Biochemist: The target is the biotin carboxyl carrier protein of acetyl-CoA carboxylase from Alphaproteobacteria: MFGFNIDKIVKQLNKLLDETGLTEIEYQVRGKKIKVSRNIPPQQSQFLKTETRTEKSQLPKDHKNAITSPMVGTIYLGNDPKSEPFVKPGDKIQKGQALLIIEAMKTMNPINAPRAGTVTKILVKNEQPVEFGEELLLIE

The starting design is a 90-residue minibinder: SNYLSEEEIDRMVEEVLEKEKRKVRKKIKRGGKRLILLVNIDIEHEEQLRLRFMRLVRKLMKFLKEQGRKFDVKASLYADYANILIIIEN

Structure prediction before any mutation:
């Protein structure tokens, strides 16, 4: 029905960055990931340039119910140690929903659900260092 | 139904906005320097999600600027889901 026009969407997101001072917007649709950022080198930010990164598909794993870490880093389960976790066992989650935060190289990144499901178990503790591919939580 | 009316989306946006404003105010009042807020929005129609997401971000960023603190705000927008990650800086 509505036409998909990546150039139009990129312009809308760039305008939003300019208007609001938002640092970064990551847009993902149909397996493509587009990142629009103002923390690119100053020369590039003056031209409102868009960086496009193709997201590589993960190889299937034997344990399909586990959500794994996409990088080496430190896991955060909630806003701070005394806050409730972002998700708990028993929570229903949707594809793309951010479940955890991983900090790597001073950068905080959400870890998103690869599919809908229900959280059955959280395998890591808040502020726990993790390796690439380490299992973080189980969903079904 | 998967398709929400504009009024329902607007009400959802306002509810999320007020909830996040309270968290921000509480954290600033306690003197915290690091606040990690994770805002999730789900709407199955990409264009509808994108437009309402942009409205939420505008209102949220305006509120954050009024707080007199610096925030590092990142957002992820998917075809049927969106995330906003807010980090308070010094």
């Amino acid at each position: 029905m509505f036409g998909f026009n990546i150039d139009k969407i990129v312009k809308q997101l760039n305008k939003l960055l300019d208007e609001t001072g938002l640092t970064e917007i990551e847009y993902q649709v149909r397996g493509k990931k587009i990142k629009v950022s103002r923390n690119i080198p100053p020369q590039q930010s003056q031209f409102l340039k868009t960086e496009t990164r193709t997201e590589k598909s993960q190889l299937p794993k034997d344990h399909k119910n586990a959500i794994t870490s996409p990088m080496v880093g430190t896991i955060y389960l909630g806003n701070d140690p005394k806050s409730e976790p972002f998700v708990k066992p028993g929570d229903k989650i949707q594809k793309g929903q951010a479940l955890l935060i991983i900090e790597a190289m001073k950068t905080m990144n959400p870890i998103n659900a690869p599919r809908a499901g229900t959280v059955t178990k959280i395998l890591v503790k808040n502020e726990q260092p993790v390796e690439f591919g380490e299992e973080l939580l189980l969903i079904e | 139904s998967n398709y929400l009316s504009e009024e329902e989306i607007d009400r959802m946006v306002e509810e999320v906005l007020e909830k996040e404003k309270r968290k921000v105010r509480k954290k600033i009042k306690r003197g915290g320097k690091r606040l990690i807020l994770l805002v999730n929005i789900d709407i199955e129609h990409e264009e509808q999600l994108r437009l309402r997401f942009m409205r939420l971000v505008r209102k949220l960023m305006k509120f954050l600027k009024e707080q007199g603190r610096k925030f590092d705000v990142k957002a992820s927008l998917y075809a049927d889901y969106a995330n906003i990650l807010i980090i308070i800086e010094n």

Where do they meet?

Structural biologist: The binder's second helix lies against a target helix, its second strand pairs with the target strand around E26, and its other strands cover target A98, I101 and M108. All structures and binding effects here are computed predictions, not laboratory measurements.

Biochemist: Binder R30, in the first helix, grazes target D80. Would R30H raise or lower binding?

Structural biologist: Raise it, the prediction says, so this becomes the baseline. Histidine finds no stable partner, leaving the gain without a direct explanation.

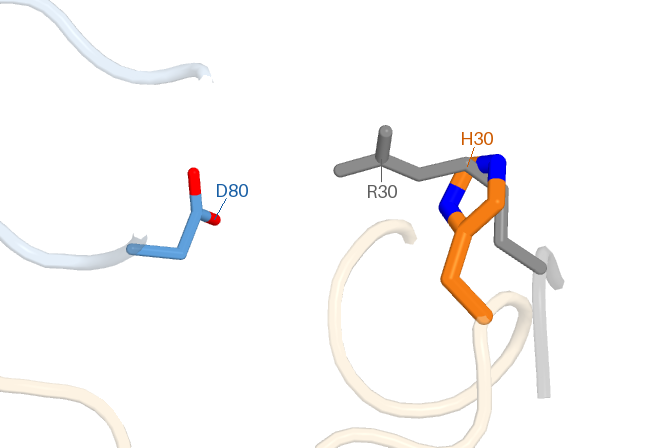
R30H beside target D80, with the old side chain gray, the new one orange and target residues blue. Each close-up shows one of several predicted models, with close polar atoms joined by dashes; the text follows the consensus of the predictions, so the two can differ.

Biochemist: E46, in the second helix, touches target Y27, V29 and R30 and forms a salt bridge with K32. Is E46K beneficial?

Structural biologist: No, it is predicted to be detrimental. Lysine loses those contacts, plausibly because its positive charge suits these basic neighbours poorly.

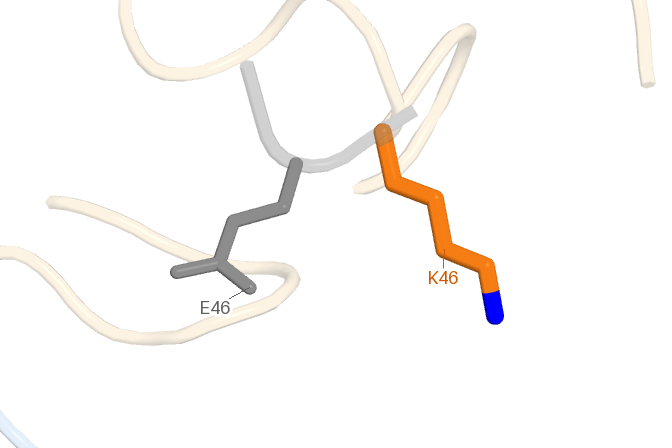
E46K, with the old binder laid onto the new pose.

Biochemist: L35, in the first strand, rests against target N79. Does L35N change the binder's hold?

Structural biologist: Yes, the modelled hold weakens. Asparagine makes no lasting contact, and neighbouring binder I36 loses its backbone hydrogen bond to N79, suggesting leucine steadies this stretch.

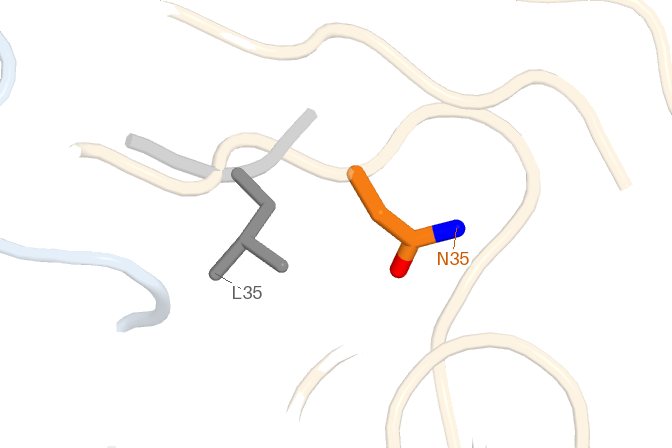
L35N, with the old binder laid onto the new pose.

Biochemist: Second-strand V73 touches target L22 and pairs backbones with T23. How do you rate V73Y?

Structural biologist: Very harmful, by prediction. Tyrosine hydrogen-bonds to the target backbone from T20 to L22, but distant contacts disappear, so accommodating its ring may disturb the wider fit.

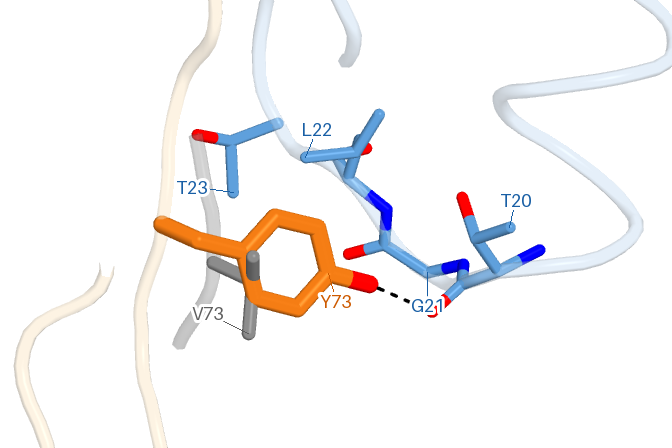
V73Y with target T20, G21, L22 and T23.

Biochemist: First-strand R34 lies against target Y76 and M108. Which way does R34Y shift affinity?

Structural biologist: Predicted affinity drops sharply. The binder shifts, and tyrosine only brushes target N79 and D80. Arginine's flexible reach and positive charge probably suit this spot near target E103.

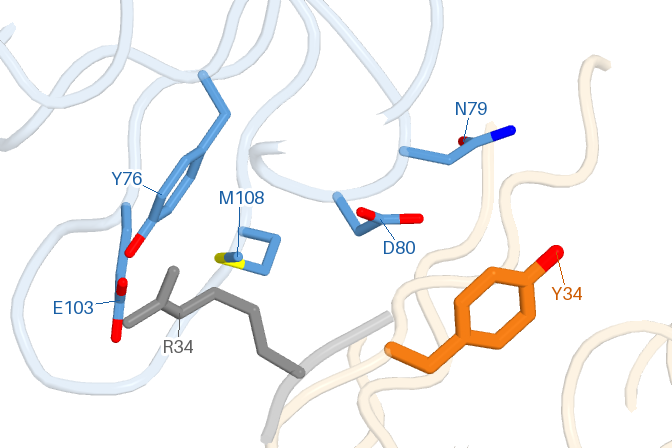
R34Y with target Y76, N79, D80, E103 and M108.

Biochemist: M54, in the second helix, meets target Q12 and L16. Does M54L enhance binding?

Structural biologist: No, predicted binding is greatly diminished. No reliable binding arrangement emerges, so a need for methionine's longer, unbranched chain is only a guess.

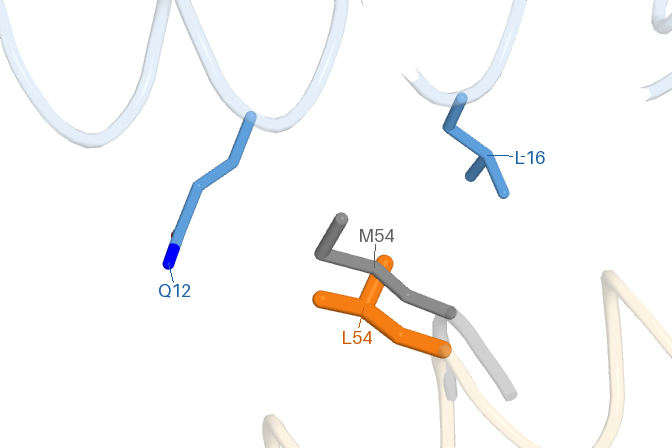
M54L with target Q12 and L16.

Biochemist: First-strand D42 has no stable partner in the baseline. Would D42F raise or lower binding?

Structural biologist: It is expected to raise it, and joins R30H in the baseline. Phenylalanine lies against target Q94 and Q97, probably giving their side chains a nonpolar surface that aspartate lacks.

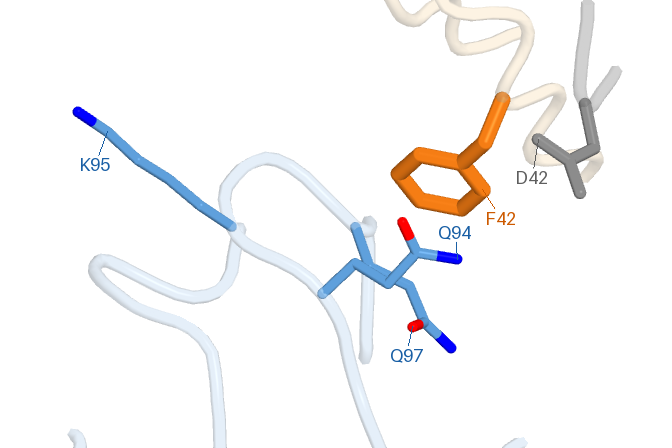
D42F with target Q94, K95 and Q97.

Biochemist: Nearby, binder N40 touches target Q97 and A98, hydrogen-bonding to the latter's backbone. Is N40Q beneficial?

Structural biologist: No, it is predicted to be strongly detrimental. Glutamine keeps the hydrogen bond but loses the packing, suggesting that one extra carbon spoils a close fit.

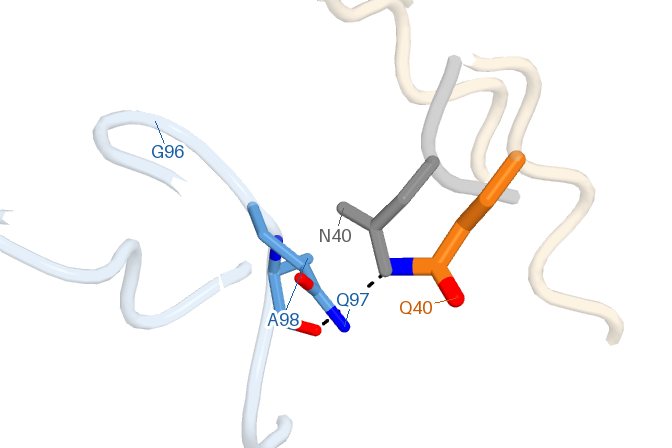
N40Q with target G96, Q97 and A98.

Biochemist: In this baseline, E46 only skims target I9 and Y27. Does E46D hold on differently?

Structural biologist: Yes, its modelled hold is far weaker. Aspartate keeps the charge but has no consistent contact. Reach may matter, though such faint contacts hardly explain so large a loss.

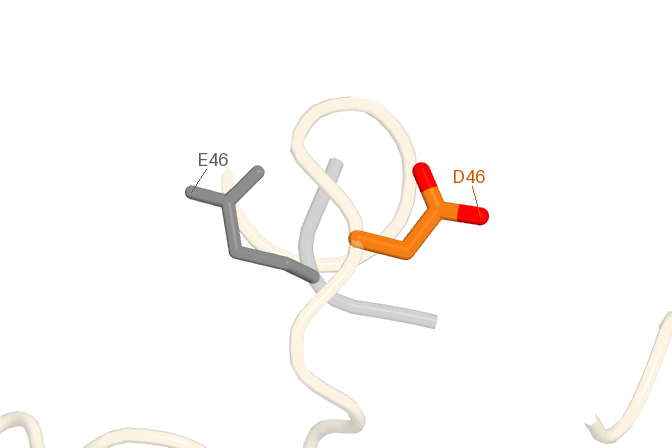
E46D, with the old binder laid onto the new pose.

Biochemist: Back at N40, against target Q97 and A98, how does N40S rate?

Structural biologist: Very harmful, in the prediction. Serine loses both packing and hydrogen bond. With longer and shorter replacements each faring badly, asparagine's length seems matched to the site.

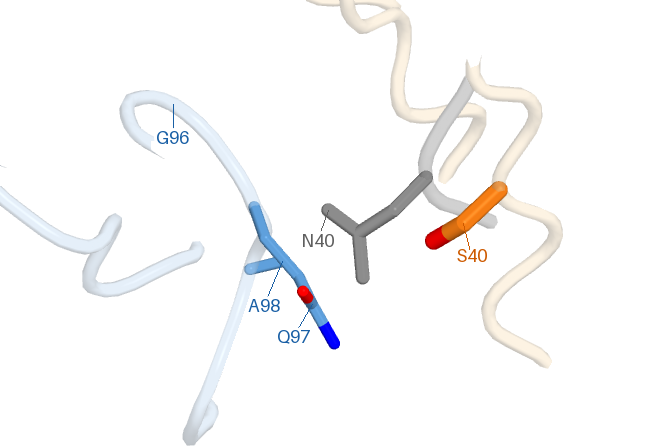
N40S with target G96, Q97 and A98.

Biochemist: Second-strand K74 hydrogen-bonds to target N109 and the M108 backbone. Where does K74R move affinity?

Structural biologist: Downward, as computed. Arginine loses both bonds and merely grazes target L22, E24 and T107. Its broad tip presumably fits less well than lysine's compact amine, despite equal charge.

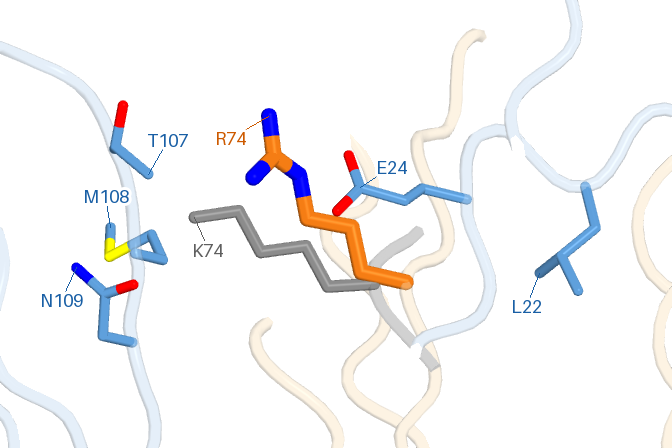
K74R with target L22, E24, T107, M108 and N109.

Biochemist: On the same strand, L77 touches target L13 and Y27 and pairs backbones with E26 and Q28. Does L77N enhance binding?

Structural biologist: No, predicted binding falls steeply. Asparagine retains Y27 and Q28 but loses L13 and the E26 pairing. Leucine's hydrophobic packing probably helps keep the strands together.

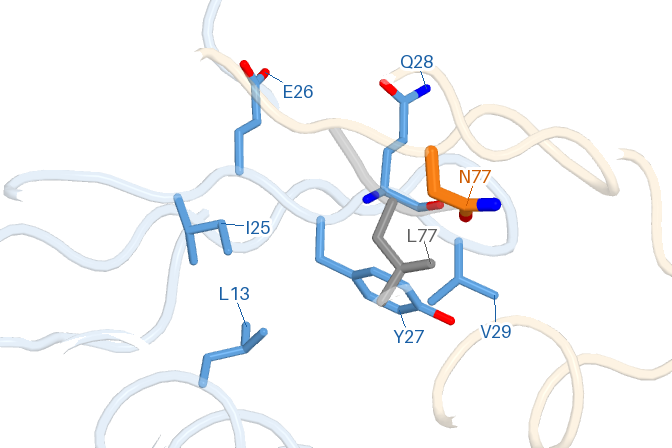
L77N with target L13 and I25 through V29.

Biochemist: V57, in the second helix, contacts target L16. Would V57Q raise or lower binding?

Structural biologist: It is expected to lower it greatly. Glutamine meets target T20 and L22 instead, while binder R50 and M54 lose target Q12. A longer, polar residue may unsettle the helix packing.

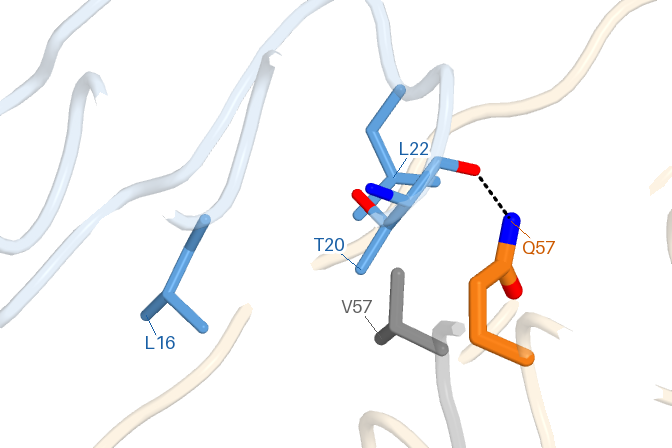
V57Q with target L16, T20 and L22.

Biochemist: First-strand L37 just brushes target N79. Is L37F beneficial?

Structural biologist: Yes, by prediction, and it enters the baseline. The ring settles against N79, while binder K27 and G32 gain hydrogen bonds to target S83 and D80, respectively. Some other N79 contacts go, but that loop may sit better overall.

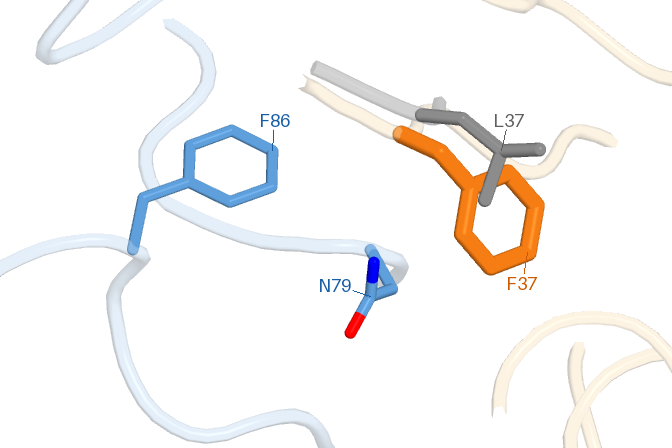
L37F with target N79 and F86.

Biochemist: Its neighbour L38 nestles among target F86, A98 and I101. Does L38F alter the hold?

Structural biologist: Yes, the predicted hold loosens. Phenylalanine adds target L100 and P110, but binder K74 loses target N109 and binder N83 loses target A98. Extra bulk may displace surrounding contacts.

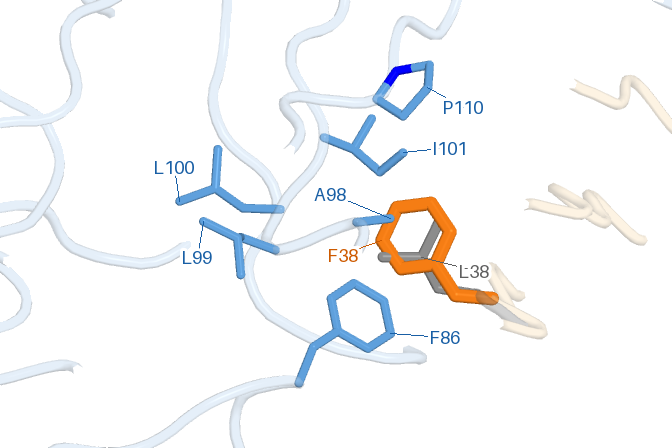
L38F with target F86, A98 through I101, and P110.

Biochemist: First-strand I36 touches target Y76, F86 and M108, and its backbone bonds to N79. How would you rate I36T?

Structural biologist: Very harmful, as modelled. Threonine only skims target N79, I101 and M108. Though also branched, it is probably too small and polar for this hydrophobic patch.

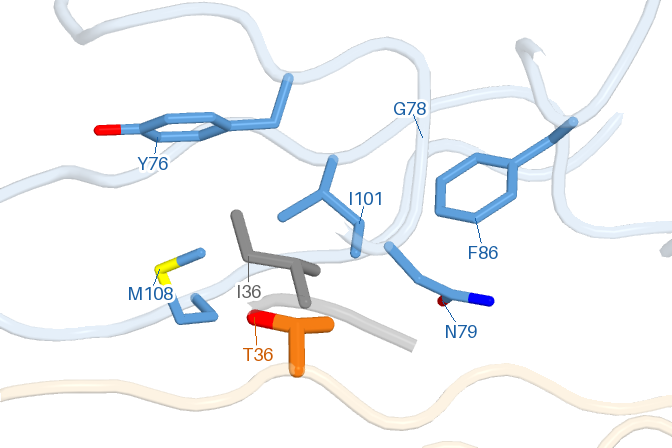
I36T with target Y76, N79, F86, I101 and M108.

Biochemist: F42 rests on target Q94 and Q97. Which way does F42I shift affinity?

Structural biologist: Neither; predicted affinity is about the same, and the baseline keeps phenylalanine. Isoleucine contacts both glutamines plus target G96, suggesting nonpolar bulk suffices without a ring.

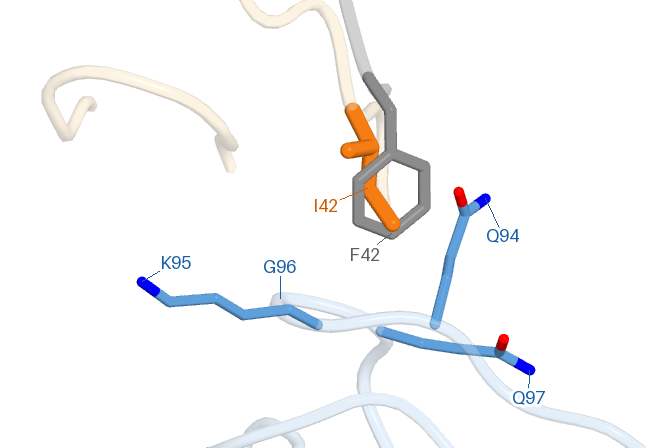
F42I with target Q94 through Q97.

Biochemist: E46 now forms a salt bridge with target R30. Does E46F enhance binding?

Structural biologist: No, computed binding is diminished. Phenylalanine gives up the bridge and scarcely reaches target I9. Together, the replacements here suggest that both negative charge and length matter.

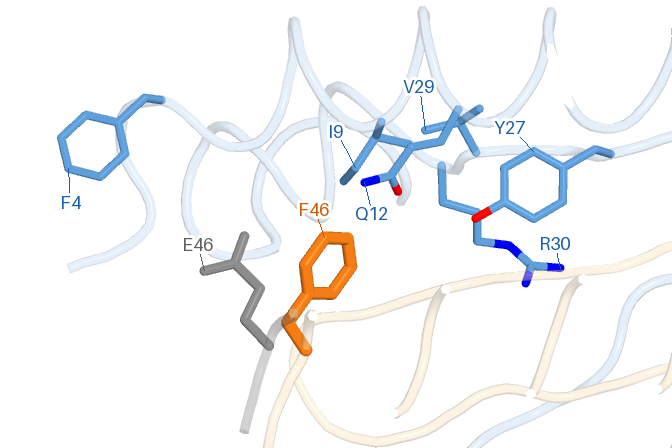
E46F with target F4, I9, Q12, Y27, V29 and R30.

Biochemist: Returning to L38, against target F86, A98 and I101, would L38Y raise or lower binding?

Structural biologist: It is predicted to lower it greatly. Tyrosine gains target P110 but loses F86. It probably shares phenylalanine's crowding and adds a hydroxyl that is costly to bury.

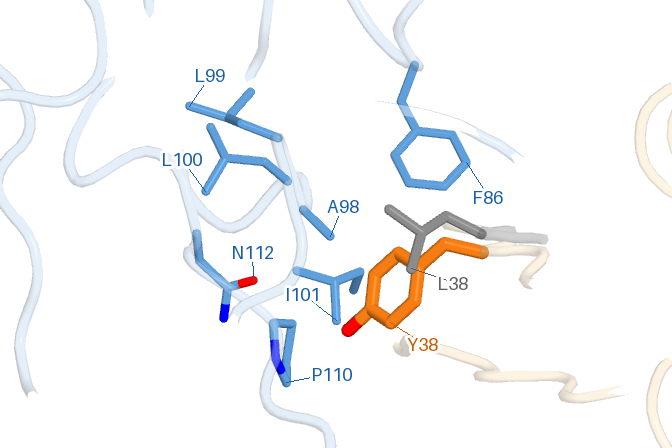
L38Y with target F86, A98 through I101, P110 and N112.

Biochemist: Which design ranks best overall?

Structural biologist: R30H+L37F+D42F, predicted to bind far better than the start: SNYLSEEEIDRMVEEVLEKEKRKVRKKIKHGGKRLIFLVNIFIEHEEQLRLRFMRLVRKLMKFLKEQGRKFDVKASLYADYANILIIIEN

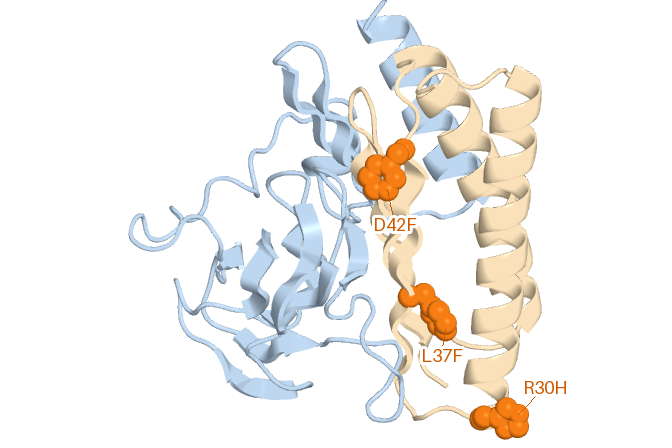
The final complex, with the target pale blue, the binder pale orange and side chains differing from the start as orange spheres.

Biochemist: What does this target want from a binder?

Structural biologist: The predictions favor closely fitted hydrophobic side chains: binder I36 and L38 on the patch around target F86, M54 and V57 against target L16, and V73 and L77 along the paired strand. They also favor phenylalanine at binder position 37, phenylalanine or isoleucine at 42, and, for unclear reasons, histidine over arginine at 30.

Among the binder's polar residues, they favor keeping R34, N40, E46 and K74, where shape appears to matter alongside charge and hydrogen bonding. They disfavor polar replacements at 35, 36, 57 and 77, and aromatic rings at 34, 38, 46 and 73. Even conservative mutations such as M54L, N40Q and E46D carry large predicted costs.